# Nanobody variants against a TIGR02646 family protein

The target was a TIGR02646 family protein from Myxococcota.

Target sequence: MIHVAPQPEPADFDARVRQKGQEDLQGTDELRPHWRHCSLQLWAAYRGVCAYSCLYIPRGTGALTVDHLLPKSKQRALAYEWSNYRLACSRMNARKNAFEDVLDPFEVQDGWFALDLSTLQVTPGAGLPAQVQQRVQDTIDRLDLNDDEFITARTAYYDSYRDGDLAFRHLRKHFPFLAKELVRQGLVQP

Starting nanobody, numbered sequentially rather than by an antibody scheme: QVQLQESGGGLVQPGGSLRLSCAASGFLIGLYSMYWVRQAPEKGLEWVSVISSGLGLSYYADSVKGRFTVSRDNAKNTLYLQMNSLKPEDAAQYYCAKYEAGGSSGDYLVRGQGTQVTVSS

Structure prediction before any mutation:
Amino acid sequence: MIHVAPQPEPADFDARVRQKGQEDLQGTDELRPHWRHCSLQLWAAYRGVCAYSCLYIPRGTGALTVDHLLPKSKQRALAYEWSNYRLACSRMNARKNAFEDVLDPFEVQDGWFALDLSTLQVTPGAGLPAQVQQRVQDTIDRLDLNDDEFITARTAYYDSYRDGDLAFRHLRKHFPFLAKELVRQGLVQP
Amino acid sequence: QVQLQESGGGLVQPGGSLRLSCAASGFLIGLYSMYWVRQAPEKGLEWVSVISSGLGLSYYADSVKGRFTVSRDNAKNTLYLQMNSLKPEDAAQYYCAKYEAGGSSGDYLVRGQGTQVTVSS
């Protein structure tokens, strides 16, 4: 994971999502997924990159979702607030679930997560305060960031770049964590 | 060990103000969403406010919105609740809290001993 800068609320968000959700918030019934009405706006605002995996989510074939940072099961009143939304692929959203032991992508600083270029495993960065390192490790474990599918996906990007099949500018757009790690590790000039 | 200690409660007249403090130890409050909850006699636990980790986005229950302000000082590892325009219905035991990762049933709310707020003329 890398730092994700918060993006401004869309001008039509109040009409598209918030107002539609007000009727649901007045009751005790299950909240309807009005947040889905802004899913493509969220995708565009964050350039299609999953906040958690840092992998690009293709619109046609990807499983983009709106993740609630503060879960709607715990914080019903925040279910229809843009500031509580993160762009996530469906797998990351499902693994995060209602757990709050996952770092907020808006909180993450560069260098908190590192990528081992020999194994393509995500690790805590070097020299972190112990409590930051523990939060990073909890996030890796909760999201299972080192499962075989994510290692395979990261390996495919790295191998294609090394083989000359992908430009570095493509990595900056579609796997920005790898692009930043290549610079930090001295394999690419800034 | 996660420990939370609330203070700053007391007796106040309607329309008065109080500032609650929550001293935290065993974790860095800036890395967690931090909650204020309250319990009035013969009522369940009521959510009051939350401040998110990192940038510190703040959210409030409708009953306190515009009157209460949550904040934190990461250097002192302390959470605050500024309570203005207090009403009799705000009288409760106030707790600061965070979620802790649990076993198979998910996470659970960890809170301190609380601090009593009493509002009377």

All structures and outcomes here were predicted by computation, and none was tested experimentally.

## Around the target's acidic loop

The first variant was Ser33Asn+Gly56Arg. Binder Ser33, in CDR1, had grazed target Leu70 and Glu100, while Gly56, in CDR2, had no lasting contact. With both changes in place, predicted binding was stronger than for the starting design, making this the current lead.

Asn33 rested against target Leu70 and hydrogen-bonded to Glu100. Arg56 lay along target Pro6, Phe106 and Glu107, bonding to the Phe106 backbone and forming a salt bridge with Glu107. Longer polar side chains plausibly reached these acidic partners better, though either change could have been responsible.

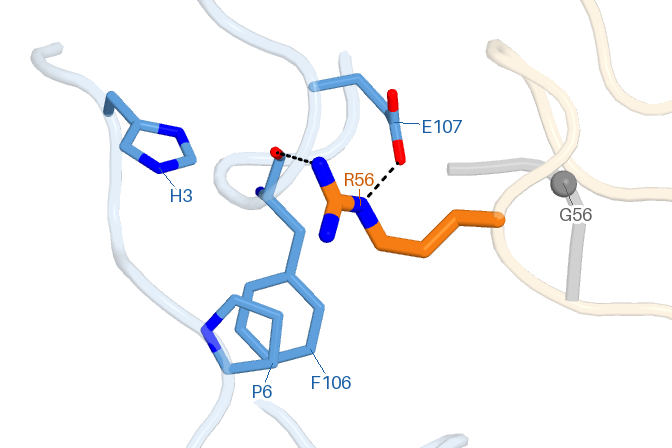
Gly56Arg beside target Pro6, Phe106 and Glu107, with the old side chain gray, the new one orange and target residues blue. Only one of the repeated predictions is pictured each time, with dashes for its possible hydrogen bonds; the discussion ignores those that don't recur across predictions.

Ser53Arg changed a CDR2 serine that lightly touched target Asp104 and Glu107. The binder bearing it was predicted to engage the target far less tightly than the current lead. It could not be placed reliably, so no contacts explained the result. Arginine may have been too large here, despite its complementary charge.

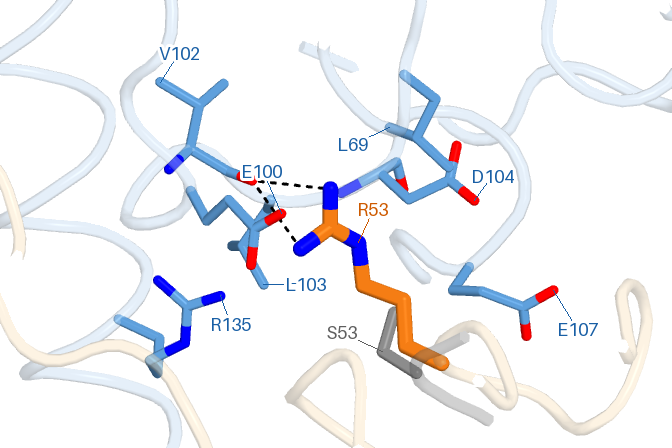
Ser53Arg with target Leu103, Asp104 and Glu107.

Arg56Ser replaced the arginine spanning target Pro6, Phe106 and Glu107. Relative to the current lead, modelled binding was essentially unchanged, and Arg56 stayed. Serine made only a hydrogen bond to target Glu107, suggesting that arginine's wider contacts added little.

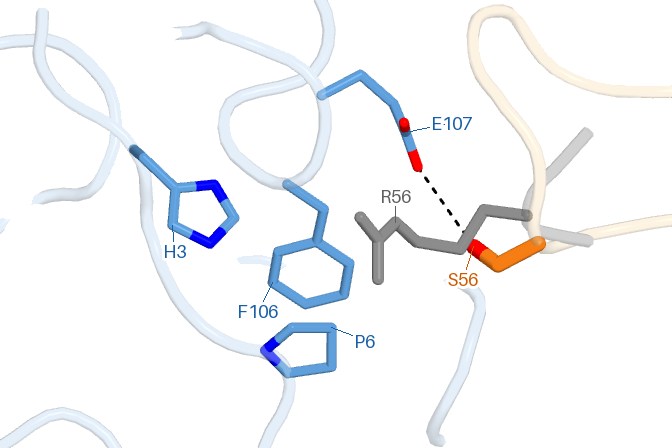
Arg56Ser with target Pro6, Phe106 and Glu107.

Ala101Ser added a hydroxyl in CDR3, where alanine brushed target Asp101 and Arg142. The variant's predicted affinity came out about even with the current lead, and it was not adopted. Serine hydrogen-bonded to target Arg142, perhaps merely replacing bonds to water.

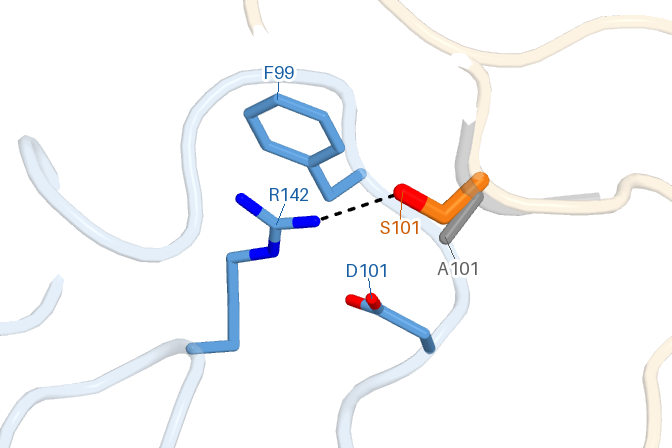
Ala101Ser with target Phe99, Asp101 and Arg142.

Arg56Leu put a nonpolar side chain where arginine bonded to target Phe106 and Glu107. With it in place, computed binding was about the same as for the current lead, which was retained. Leucine found no steady partner, so the arginine's contacts appeared dispensable. This pointed toward Asn33 as the source of the earlier gain, although that change was never tested alone.

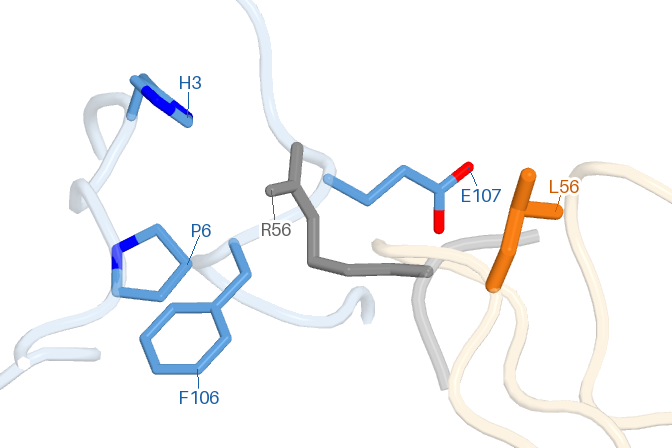
Arg56Leu with target Pro6, Phe106 and Glu107.

## The surface around target Leu70 and Ser83

Tyr59Asn shortened a CDR2 residue that lay against target Leu70 and Leu78 and hydrogen-bonded to Ser83. The binder bearing it was predicted to engage the target far more tightly than the current lead, and took its place.

Asn59 still touched target Leu78 and now hydrogen-bonded to Gln75. Binder Val50 gained contact with target Gln75, as did binder Leu57 with target Leu70 and Asn84. Some contacts were lost, including the hydrogen bond from binder Trp47 to target Gln75. Removing the bulky ring probably let neighbouring aliphatic side chains settle closer to the target.

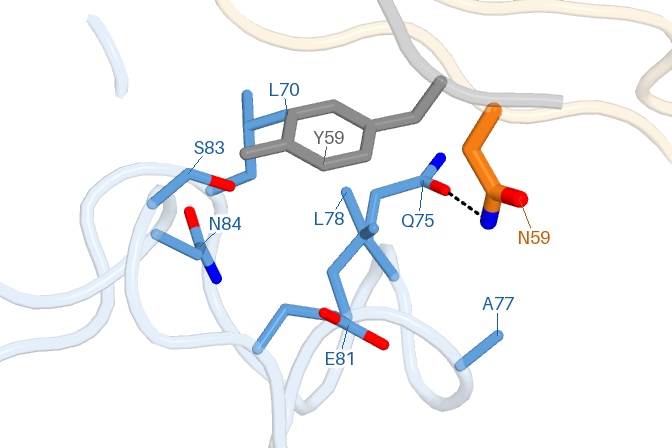
Tyr59Asn with target Leu70, Gln75, Leu78 and Ser83.

Leu57Glu+Ala101Val changed the leucine covering target Leu70, Ser83 and Asn84, along with the alanine near target Asp101 and Arg142. Relative to the current lead, predicted binding deteriorated sharply, and both changes were dropped.

Glu57 formed a salt bridge with target Arg86, but left Leu70 and Asn84 and sat near the like charge of Asp104. Val101 touched target Asp101, and binder Asn59 lost its hydrogen bond. Placing a charge on a partly nonpolar surface was a likely cost, though valine may have contributed.

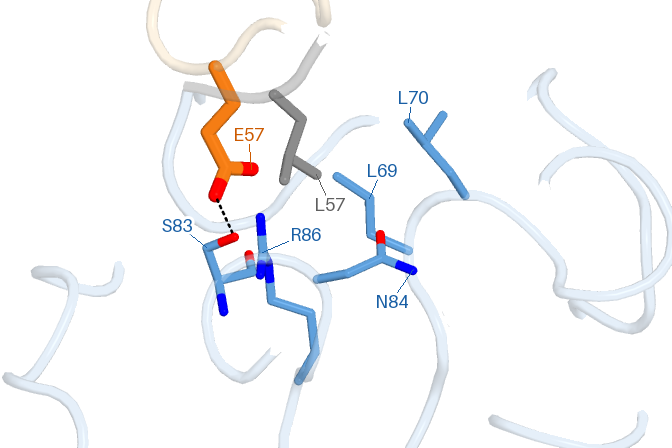
Leu57Glu with target Leu70, Ser83, Asn84 and Arg86.

## The target's Gln131 helix and the loops across the site

Leu28Glu+Asp107Leu altered a CDR1 leucine resting on target Gln131 and a CDR3 aspartate that paired with target Lys74 and touched Phe99. The variant's computed affinity came out far behind the current lead, so it was set aside.

Glu28 made a backbone hydrogen bond to target Gln131. Leu107 lay against target Phe99, Glu100 and Asp101 but could not form the salt bridge. Losing that charge pair plausibly hurt, although the two effects were not separated.

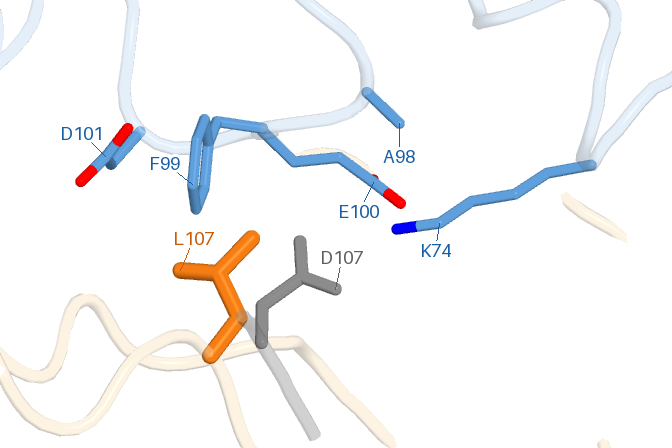
Asp107Leu with target Lys74, Phe99, Glu100 and Asp101.

Leu28Tyr+Ser53Thr enlarged both the leucine on target Gln131 and the serine skimming target Asp104 and Glu107. With the pair in place, expected binding was about the same as for the current lead, and neither was kept. Both new residues reproduced the old contacts, suggesting room for a ring at 28 and an extra methyl at 53.

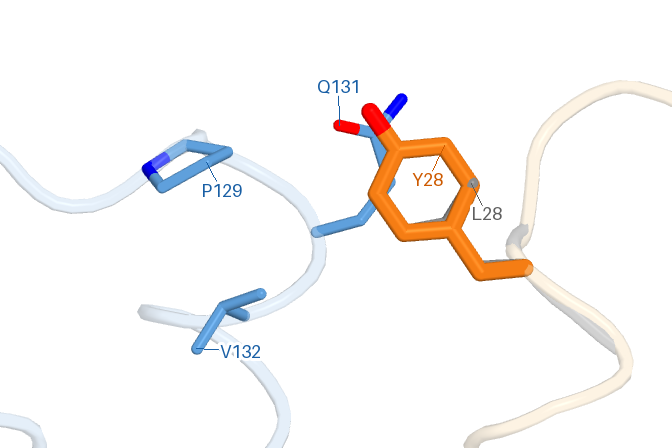
Leu28Tyr with target Pro129, Gln131 and Val132.

Phe27Tyr+Leu31Phe lay within CDR1. Phe27 had scarcely reached target Gln131, whereas Leu31 nestled against target Trp112, Val132 and Arg135, with a backbone hydrogen bond to that arginine. This binder was predicted to engage the target less tightly than the current lead and was not carried forward.

Both positions kept their partners, so the contacts did not explain the decline. A rigid ring at 31 may have fitted less comfortably than leucine.

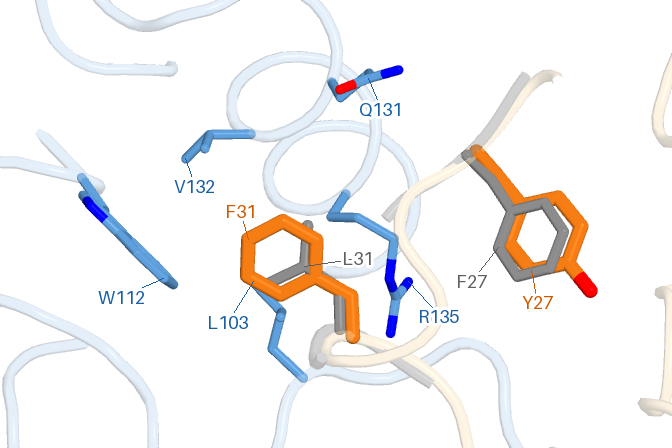
Phe27Tyr+Leu31Phe with target Trp112, Gln131, Val132 and Arg135.

## CDR2 and its neighbouring loops

Leu55Gly+Leu57Ile removed a side chain with no stable target contact and reshaped the one on target Leu70, Ser83 and Asn84. Relative to the current lead, modelled binding improved, and both changes were carried forward.

Ile57 kept those partners and added target Leu78, while binder Arg56 again lay against target Glu107. Gly55 had no steady partner. Isoleucine's branching may have suited the target leucines, or glycine may have eased the loop's turn.

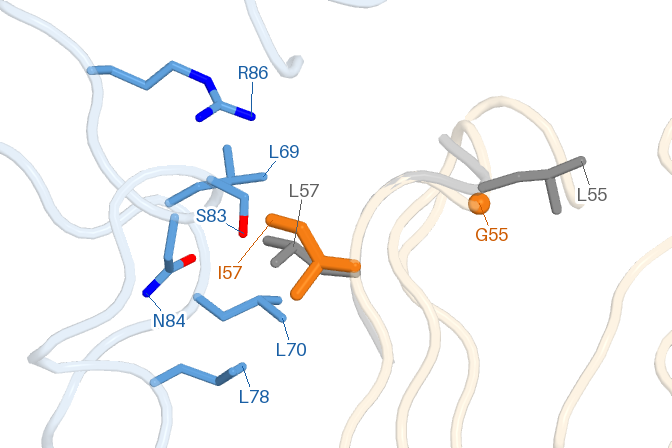
Leu55Gly+Leu57Ile with target Leu70, Leu78, Ser83 and Asn84.

Ile57Thr+Asp107Pro changed that isoleucine and the aspartate that engaged target Lys74, Phe99 and the Glu100 backbone. The variant's predicted affinity came out far behind the current lead, and it was discarded.

No dependable bound arrangement emerged. Threonine offers less nonpolar surface, and proline removes the charge while constraining the backbone, so either could have disrupted the interface.

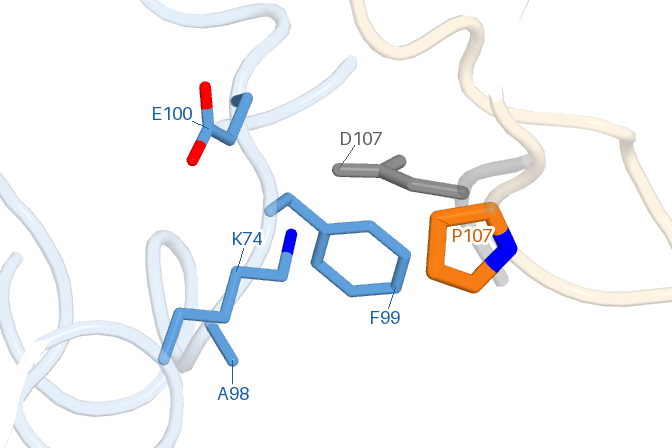
Asp107Pro, overlaid on the earlier design's pose, with target Lys74, Phe99 and Glu100.

Ser52Arg+Gly103Phe enlarged two small residues. Ser52, in CDR2, had just reached target Leu69, and Gly103, in CDR3, had grazed target Phe99 and Arg142. With both in place, computed binding was much weaker than for the current lead, which stayed. The binder's position was again uncertain, leaving crowding at either site as only a possible explanation.

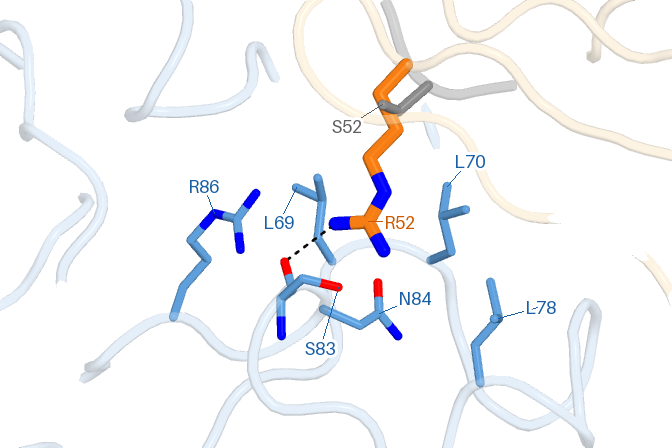
Ser52Arg with target Leu69, Leu70 and Arg86.

Leu31Gln+Gly54Lys replaced the leucine among target Trp112, Gln131, Val132 and Arg135, plus a CDR2 glycine in faint contact with target Glu107. The binder bearing them was predicted to hold the target far less tightly than the current lead, and neither was kept.

Gln31 preserved the backbone hydrogen bond but lost target Trp112 and Gln131. Lys54 touched target Glu107 without a salt bridge, and binder Arg56 slipped off target Pro6 and Phe106. Reduced nonpolar contact at 31, a disturbed CDR2 turn, or both could have accounted for this.

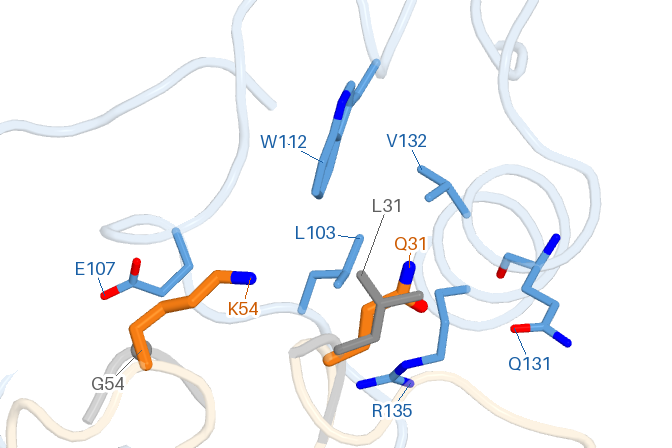
Leu31Gln+Gly54Lys with target Glu107, Trp112, Val132 and Arg135.

Ser52Leu changed only the serine at the edge of target Leu69. Relative to the current lead, predicted binding deteriorated greatly, so serine remained.

Leu52 met target Leu69 and Leu70, but binder Ile57 lost target Leu70, and binder Leu31 and Arg56 also gave up contacts. The larger side chain probably displaced its neighbours, consistent with the variant carrying arginine here.

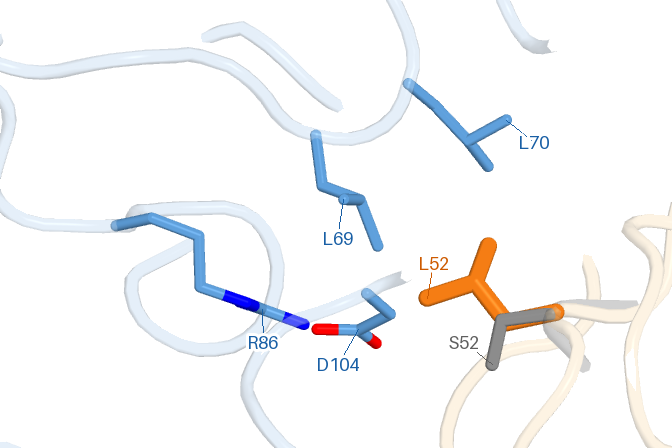
Ser52Leu with target Leu69, Leu70, Arg86 and Asp104.

Asn59Tyr+Asp107Glu restored tyrosine where asparagine contacted target Gln75 and Leu78, and lengthened the acid paired with target Lys74. The variant's modelled affinity came out behind the current lead, and it was not adopted.

Binder Glu107 kept all of the aspartate's interactions. Tyr59 touched target Ala77 and Leu78 but lacked the hydrogen bond to Gln75. Given the earlier result for Tyr59Asn alone, tyrosine was the likelier cause.

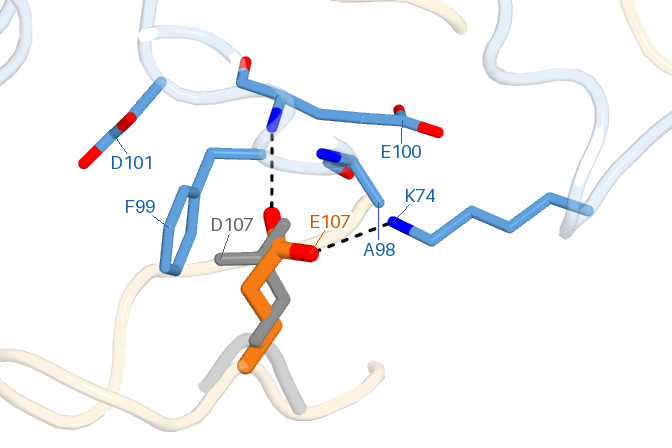
Asp107Glu with target Lys74, Phe99 and Glu100.

## The whole interface

The best design overall carried Ser33Asn+Leu55Gly+Gly56Arg+Leu57Ile+Tyr59Asn. It was predicted to bind far better than the starting nanobody, with a confidently modelled interface.

Final sequence: QVQLQESGGGLVQPGGSLRLSCAASGFLIGLYNMYWVRQAPEKGLEWVSVISSGGRISNYADSVKGRFTVSRDNAKNTLYLQMNSLKPEDAAQYYCAKYEAGGSSGDYLVRGQGTQVTVSS

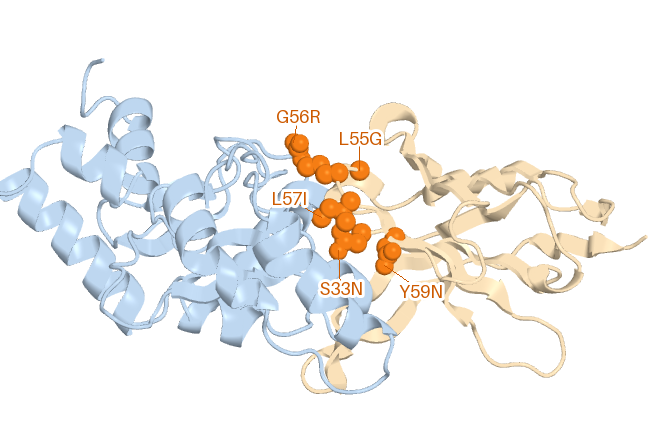
The final complex, with the target pale blue, the binder pale orange and side chains that differ from the start as orange spheres.

The predictions favored a compact CDR2 surface against target Leu70, Gln75 and Leu78. Asparagine in place of tyrosine at binder position 59 was the clearest gain, and a small residue was preferred at 52. Paired changes also supported an aliphatic residue at 57, with Ile57 and Gly55 the best combination tried.

Elsewhere, the favored design set Leu31 against target Trp112 and Val132, hydrogen-bonded Asn33 to target Glu100, and paired an acid at 107 with target Lys74. These preferences likewise rested on paired changes. Binder Tyr32, Tyr35, Trp47, Val50 and Tyr99 also lined the interface but were never varied. Position 56 accepted serine or leucine, and 101 accepted serine.

The predictions disfavored bulky residues at binder positions 52 and 53. They also went against variants that included polar residues at 31 or 57, a ring at 31, or loss of the acid at 107. An added salt bridge or hydrogen bond did not reliably help, and leaving room for the existing contacts appeared to matter more.